Mutations in an antibody Fv modelled against a CENP-V/GFA domain-containing protein from Alphaproteobacteria

Target sequence: MKERHARCSCGALSLICQGEPALVSLCHCRECQRRTGSTYGIAAFFPRSEVEISGQATAYRRQADSGFEVTQHFCPRCGSTVYWEPLRKPEMIAVAVGAFADPDFPAPGKQVYTQHRHPWVAVPVD

Starting Fv, with VH and VL each numbered sequentially: VH: EVQLVESGGGLVQPGGSLRLSCAASGFDLLYAWVHWVRQAPGKGLEWVASILAIGGYTSYADSVKGRFTISADTSKNTAYLQMNSLRAEDTAVYYCARNYVFDPKTDTFTSRYYWGQGTLVTVSS VL: DIQMTQSPSSLSASVGDRVTITCRASQSITFRVAWYQQKPGKAPKLLIYSASKLQSGVPSRFSGSRSGTDFTLTISSLQPEDFATYYCQQSRQGELTFGQGTKVEIK

Co-folded model of the target and the binder:
Amino acid sequence: MKERHARCSCGALSLICQGEPALVSLCHCRECQRRTGSTYGIAAFFPRSEVEISGQATAYRRQADSGFEVTQHFCPRCGSTVYWEPLRKPEMIAVAVGAFADPDFPAPGKQVYTQHRHPWVAVPVD
Amino acid sequence: EVQLVESGGGLVQPGGSLRLSCAASGFDLLYAWVHWVRQAPGKGLEWVASILAIGGYTSYADSVKGRFTISADTSKNTAYLQMNSLRAEDTAVYYCARNYVFDPKTDTFTSRYYWGQGTLVTVSS
Amino acid sequence: DIQMTQSPSSLSASVGDRVTITCRASQSITFRVAWYQQKPGKAPKLLIYSASKLQSGVPSRFSGSRSGTDFTLTISSLQPEDFATYYCQQSRQGELTFGQGTKVEIK
Repeated sequence: MKERHARCSCGALSLICQGEPALVSLCHCRECQRRTGSTYGIAAFFPRSEVEISGQATAYRRQADSGFEVTQHFCPRCGSTVYWEPLRKPEMIAVAVGAFADPDFPAPGKQVYTQHRHPWVAVPVD
Repeated sequence: EVQLVESGGGLVQPGGSLRLSCAASGFDLLYAWVHWVRQAPGKGLEWVASILAIGGYTSYADSVKGRFTISADTSKNTAYLQMNSLRAEDTAVYYCARNYVFDPKTDTFTSRYYWGQGTLVTVSS
Repeated sequence: DIQMTQSPSSLSASVGDRVTITCRASQSITFRVAWYQQKPGKAPKLLIYSASKLQSGVPSRFSGSRSGTDFTLTISSLQPEDFATYYCQQSRQGELTFGQGTKVEIK
């Protein structure tokens, strides 16, 4: 079974993810834009039982418009957000695809919140 | 080649102190989880303490909390276990071990365990 | 704290027997479970890591599996050199928990 490694910039916070992601999703929502400092975010979802967290993260808890809590986890040393825990999918951990820094990482199978997409951003996802 | 070499064991009286060393080679200790694990005569393996030097994270078994301190000197690639207020039940062979390690030169990880040979600590009057 | 309950504590077996040793975690844990073989006077030797991955140089008669919180070491055909004590070990953020050990003895 393939072992995938994600890390913050400095290496103090890292994740070992076993197997294939259950879903890879590209999100244009404003919070994903703020979180990444970019025009979208890409999340890979893994079952919680297939993810080992190494090091210590600082949690940032926020609520979506629906009232569901999202807990983002970032490295207290370098600030990189590596993973988050969506309350809607408590059996899953969402991992920032960029934290793998792997150009062969599986491509997103869907995109969401396209009403917030920057018009000059084109992505090869239906 | 990954190697871990423990040293500093010996005979000490109850209430005394001892410092163990774990000299690492073949990997950068800064990016590794290093553990101390002990085995009392005729008993099973017992975790003692762990350190991840990057980020300054340490953890201790309840049986040693407040008495033992794990530390690392990354310039010497060496981890230490300072053992204070020693008791007879601390008598054991002490192993250091490494598991999860990041190599920044190759941007790779490994999650295999390596163990040292052990060093004997005897706490006796 | 996570407990790893290993069973049996000892067993007697003959060369060629299939041997199964089980560890149960007290709560849900990840795939980060290792199995070790230890002979008297020696450091533990890693057999299996990440629940089911065979360490380099370890014979293929050793295998590991996972079902929920249950982890199993299997020796498909016991050999004379396999009489030893076996330990399971979980790892969570650098904190380790060992099972109590299983002594495998010649019948």

All structures and binding changes described here were computed, and none was checked by measurement.

VH G55E + VL R32K lowered predicted affinity sharply relative to the starting design, the initial reference. VH G55 had lain at the edge of target A12 and R77, and VL R32 had packed against target E52. The variant could not be placed confidently on the target, so the loss could not be traced to either mutation.

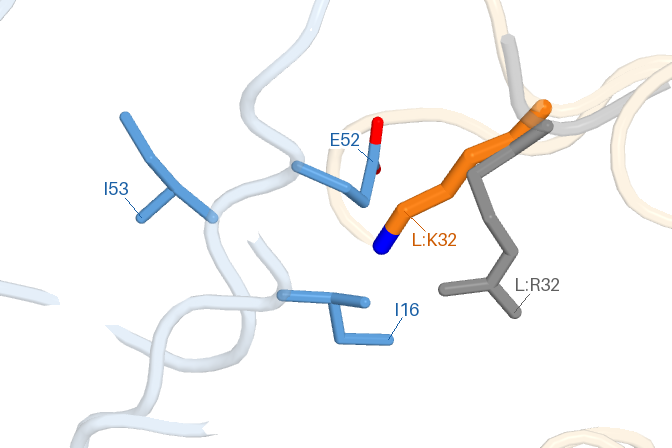
VL R32K, overlaid on the reference pose near target I16, E52 and I53, with the old side chain gray, the new one orange and target residues blue. Here and below, any dashes link polar atoms that lie close in one sampled model; only those that persist from model to model count as bonds in the text.

VH D107K + VL S91K was predicted to impair binding severely. VH D107 had formed a salt bridge with target R7, whereas VL S91 had only grazed target E52. No reliable pose emerged. Lysine at VH 107 would face a like charge, a plausible cause, although the VL mutation may have contributed.

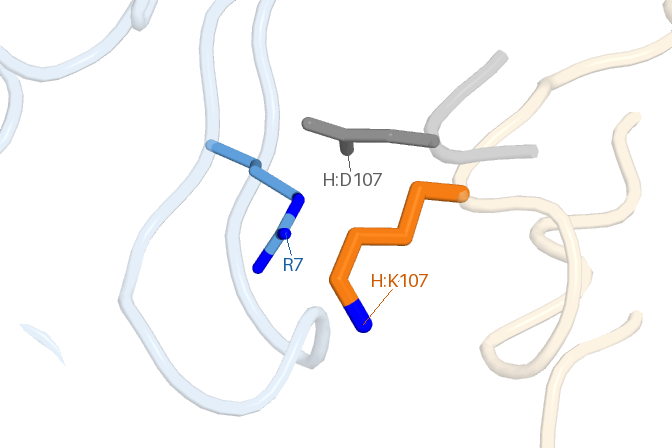
VH D107K beside target R7.

With VH Y100E + VL Q93Y, predicted affinity fell. VH Y100 had hydrogen-bonded to target S14 and packed on I16 and S54, but glutamate merely brushed I16. VL Y93 packed on target I53 in place of a backbone hydrogen bond to E52, and VL R66 lost its bond to the target S49 backbone. A charged side chain was probably a poor substitute for a ring over this uncharged strand surface.

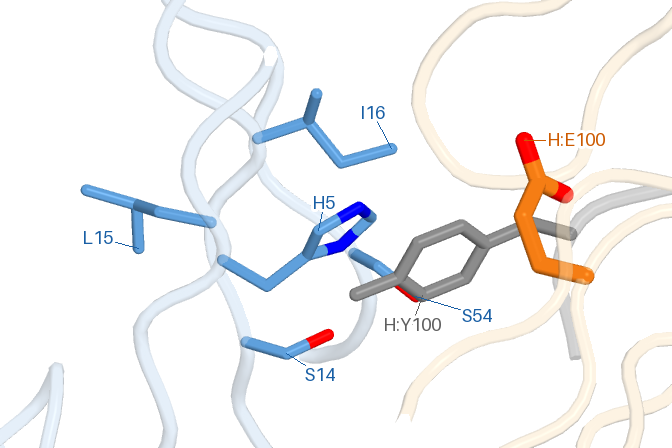
VH Y100E with target S14, I16 and S54.

VL I29T + F31M scored below the reference in predicted affinity. VL 29 stayed marginal to target S49. VL F31 had covered target I16, Q18 and E50 through E52 and made a backbone hydrogen bond with S49, whereas methionine packed on Q18 alone. VL R66 also lost its bond to S49. VL R32 gained packing on target I16 and a salt bridge with E52, apparently too little to replace the broad aromatic face.

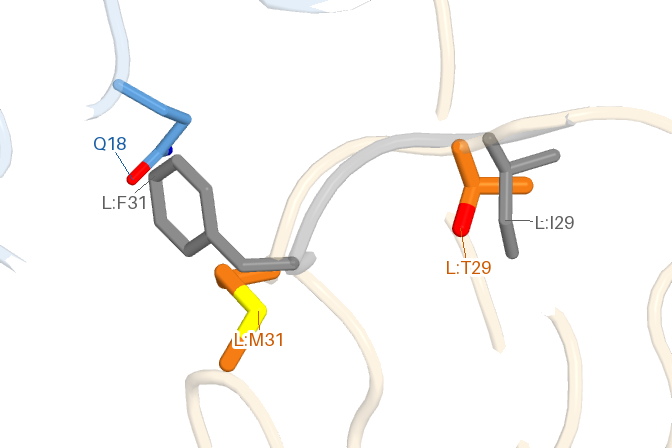
VL F31M and I29T near target Q18, with the old binder overlaid on the new pose.

Predicted affinity was far lower for VL T30L + S50N. VL T30 had hydrogen-bonded to target E52, which a leucine side chain cannot do, and VL S50 had lightly touched target E3 and Q18. Both replacements added bulk, but without a dependable pose the cause remained open.

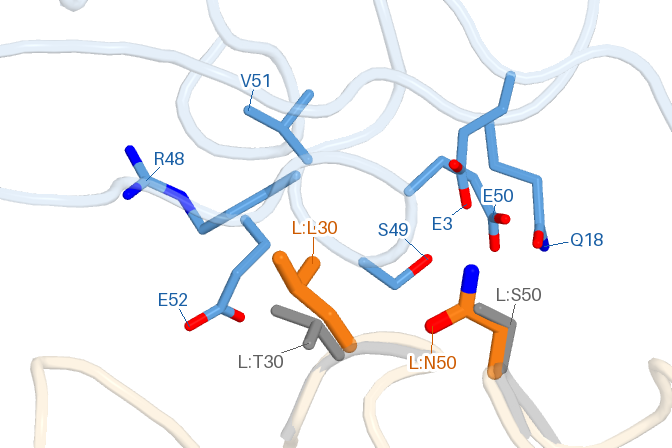
VL T30L and S50N, overlaid on the reference pose near target E3, Q18 and E52.

VH Y57S + F102W raised predicted affinity and became the reference. VH W102 kept the packing of phenylalanine on target R7 and extended it to C10 and G11. VH 57 remained peripheral, with serine skimming target G55 and Q56. The larger indole, well suited to lying against arginine and an exposed loop backbone, was the likelier source of the gain, although it was not tested alone.

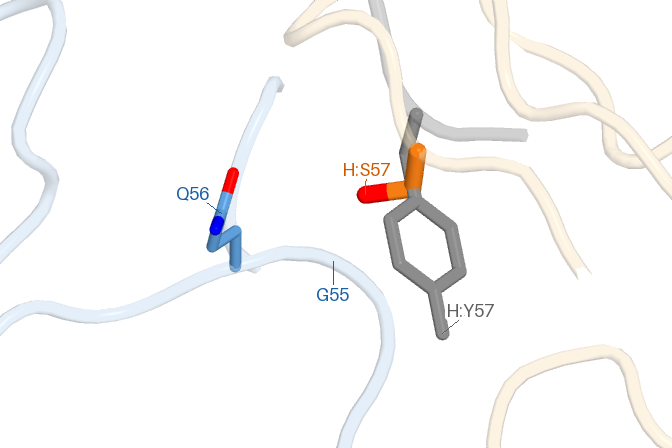
VH Y57S near target G55 and Q56.

VH Y100S + S111L caused a large decrease in predicted affinity. Serine at VH 100 held no stable contact, giving up the hydrogen bond to target S14 and the packing on S14, I16 and S54. VH L111, like the serine before it, only grazed target E3 and I16. The pose shifted, and VH F109 came off target R7, suggesting that the large ring at VH 100 helped to seat the whole loop.

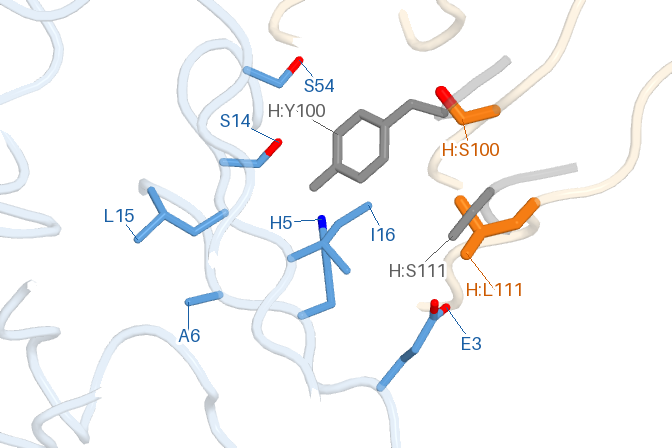
VH Y100S and S111L with target E3, S14, I16 and S54.

VH L52Q + N99G was predicted to improve binding, and both mutations were carried forward. VH L52 had sat loosely by target A12, S54 and G55, whereas glutamine hydrogen-bonded to the A12 backbone. An amide can satisfy exposed loop backbone as leucine cannot, which may explain the gain. VH 99 had no lasting target contact before or after, though an indirect effect of glycine was possible.

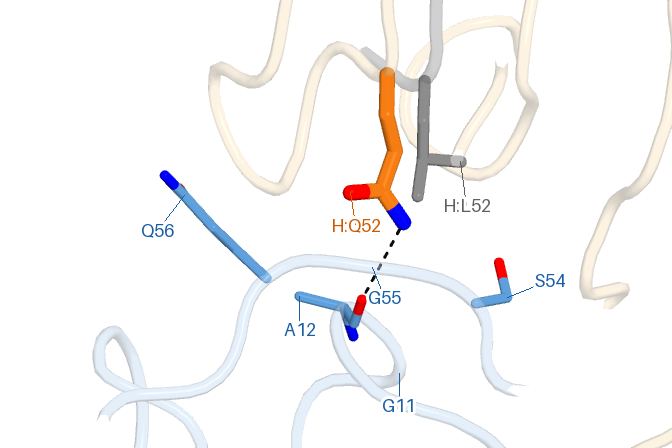
VH L52Q with target A12, S54 and G55.

For VH G55N + S57V + VL F31I, predicted affinity was lower than for the new reference. VH N55 remained marginal, and VH V57 gained packing on target Q56. VL I31, however, held only target Q18, relinquishing I16, E50 and E52, while VL Q93 lost a hydrogen bond to the target G55 backbone. As with methionine, hydrophobicity alone seemed unable to reproduce the reach of phenylalanine.

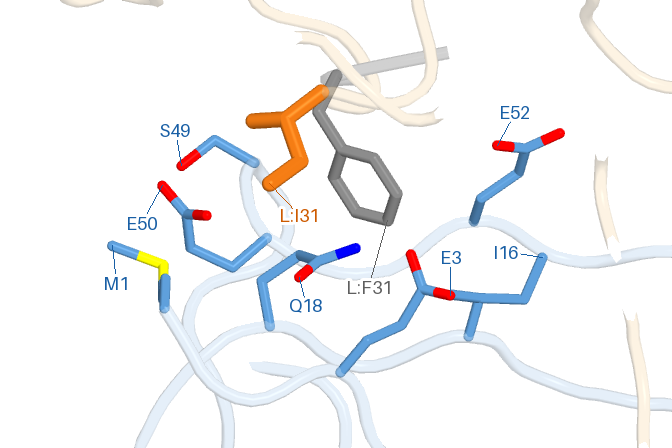
VL F31I with target I16, Q18, E50 and E52.

VL T30N + F31K + R32N scored far below the reference in predicted affinity. VL N30 gained a hydrogen bond to the target V51 backbone and packing on E52, and VL N32 replaced the salt bridge to E52 with a hydrogen bond. VL K31 lost the ring's packing and scarcely reached target Q18. The salt bridge from VL R66 to target E50 and the bond from VL Q93 to target G55 also disappeared. The new polar contacts evidently did not offset these losses.

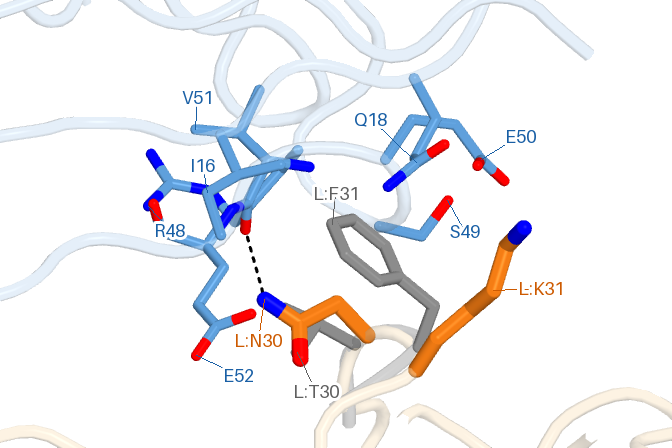
VL F31K and T30N with target I16, Q18, E50, V51 and E52.

Predicted affinity dropped steeply with VH G55P + VL F31N, and the modelled complex was too uncertain for contacts to be assigned. Asparagine removed the ring that had packed on target I16, Q18, E50 and E52. Proline could also have distorted CDR-H2, where glycine had lain beside target A12 and Q56.

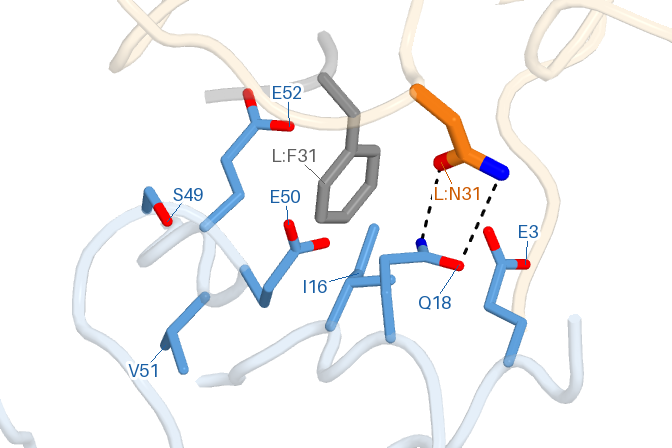
VL F31N with target I16, Q18, E50 and E52.

VH Y31F + I54P + F109Y was predicted to impair binding greatly. In the reference, VH Y31 had grazed target C10, VH I54 had packed on target C10, A12 and R77, and VH F109 on target H5, R7 and S14. The variant had no credible pose. Proline in CDR-H2 was the most drastic chemical change, but the two aromatic exchanges could not be excluded as causes.

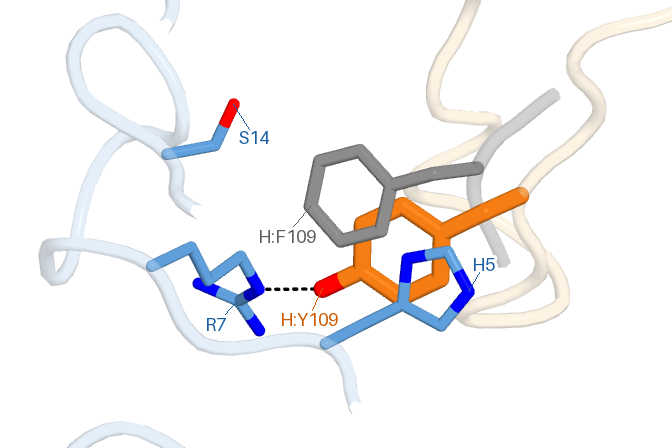
VH F109Y with target H5, R7 and S14.

VL I29G + R32T + Q93E also reduced predicted affinity greatly. VL T32 still packed on target E52 but formed no salt bridge, and VL E93 lost the hydrogen bond to the target G55 backbone. VL 29 remained peripheral, yet VL F31 slipped off target I16 and Q18, perhaps because glycine loosened CDR-L1. VH I54 also left target C10. New packing by VH S57 on target Q56 and by VL T30 on target R48 and I53 did not compensate.

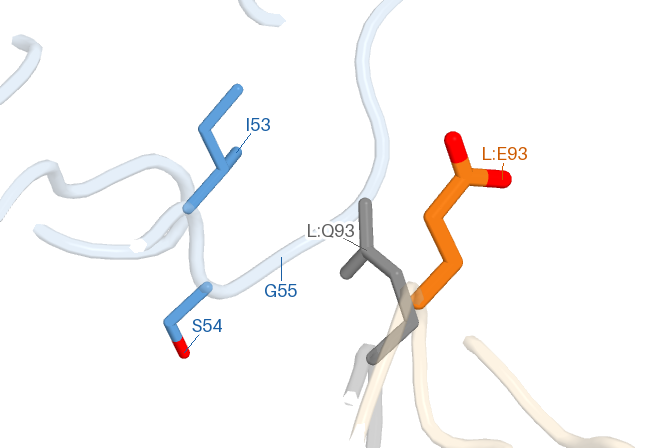
VL Q93E with target I53, S54 and G55.

Predicted affinity increased with VH F109S + VL T30S + R32G, which became the reference. VH 109 exchanged its packing on target H5, R7 and S14 for a backbone hydrogen bond to H5 and packing on I16. VL S30 remained a light contact, while VL G32 gave up both the salt bridge and the packing with target E52. That glutamate instead met VH Y100 and hydrogen-bonded to VH S111. VH T108 gained packing on target H5, although VH I54 lost C10. The smaller side chains may have let CDR-H3 settle closer to the target strands, but no single mutation could be credited.

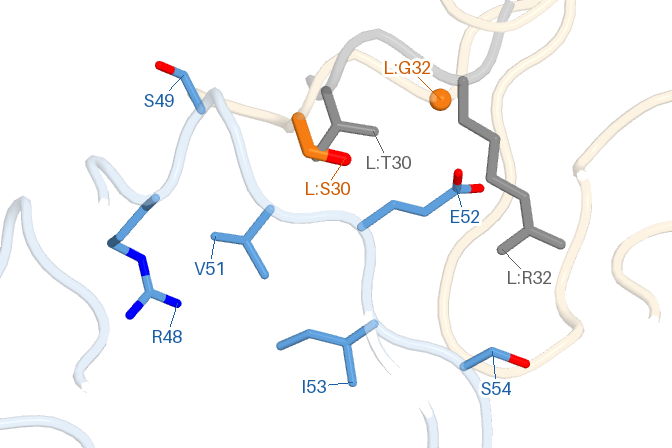
VL T30S and R32G with target R48, S49, V51 and E52.

With VH Y100N + VL S30R, predicted affinity fell far below the reference. VH N100 packed on and hydrogen-bonded to target S54 but abandoned S14, I16 and E52. VL R30 packed on target R48, I53 and I93 and formed a salt bridge with E85, while bringing its positive charge close to R48. VL F31 lost its backbone bond to target S49. Loss of the ring and charge repulsion could both have contributed.

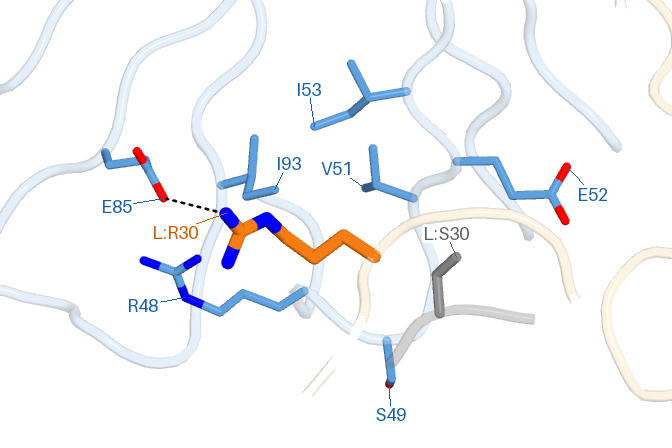
VL S30R with target R48, I53, E85 and I93.

VH Y100W + VL I29V left predicted affinity essentially unchanged, and the reference was kept. Tryptophan preserved the hydrogen bond to target S14 and all the packing of tyrosine, and added L15. VL V29 lost a faint contact with target S49. VL S30 and F31 gained hydrogen bonds to target E52, while the bonds from VH S111 to E52 and from VL F31 to S49 were lost. A large aromatic able to hydrogen-bond thus appeared sufficient at VH 100.

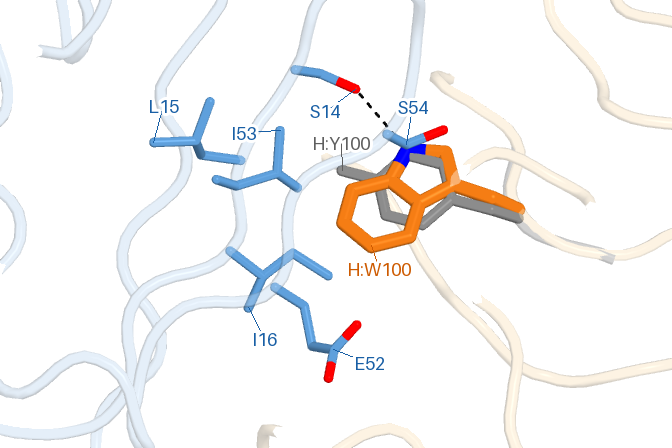
VH Y100W with target S14, L15, I16, E52 and S54.

VH I54Q + VL S30T + G32Y gave much lower predicted affinity and no trustworthy pose. VH I54 had packed on target A12 and R77, with a backbone hydrogen bond to R77, and VL S30 and G32 had been only lightly engaged near target E52. Glutamine may have weakened that packing, or tyrosine may have crowded the CDR-H3 contacts with E52.

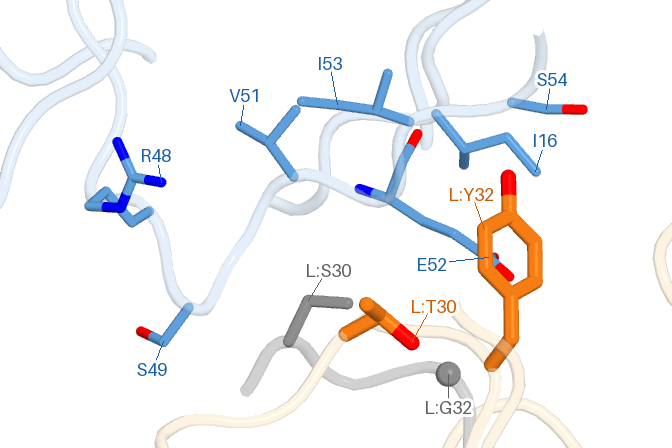
VL S30T and G32Y, overlaid on the reference pose near target I16, S49 and E52.

The best design overall carried VH L52Q + Y57S + N99G + F102W + F109S and VL T30S + R32G. Its predicted affinity was far higher than that of the starting design, and its interface was modelled with confidence.

Its sequence was: VH: EVQLVESGGGLVQPGGSLRLSCAASGFDLLYAWVHWVRQAPGKGLEWVASIQAIGGSTSYADSVKGRFTISADTSKNTAYLQMNSLRAEDTAVYYCARGYVWDPKTDTSTSRYYWGQGTLVTVSS VL: DIQMTQSPSSLSASVGDRVTITCRASQSISFGVAWYQQKPGKAPKLLIYSASKLQSGVPSRFSGSRSGTDFTLTISSLQPEDFATYYCQQSRQGELTFGQGTKVEIK

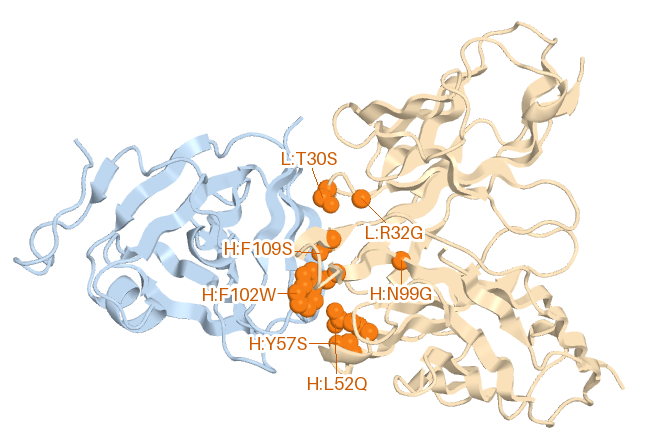
The final complex, with the target pale blue, the binder pale orange and side chains that differ from the start as orange spheres.

Overall, the predictions favored aromatic faces over the target strands: tyrosine or tryptophan at VH 100, covering target S14, I16, E52 and S54, and phenylalanine at VL 31, spanning target I16, Q18 and E50 through E52. Around them, the favored design placed VH W102 on target R7 and G11, hydrophobic VH I54 on target A12 and R77, and the VH Q52 amide at the target A12 backbone. It paired VH D107 with target R7, VL K53 with target E3 and VL R66 with target E50, and hydrogen-bonded VH W33 to target S54. Small residues at VH 109, VL 30 and VL 32 accompanied closer CDR-H3 contact with target H5 and E52.

The predictions disfavored nonaromatic residues at VH 100 or VL 31, positive charge facing target R7 or R48, replacement of VH I54 or G55, and renewed bulk at VL 30 or 32. Because every variant combined mutations, these preferences remained inferences, firmest at VH 100 and VL 31, where several substitutions pointed the same way.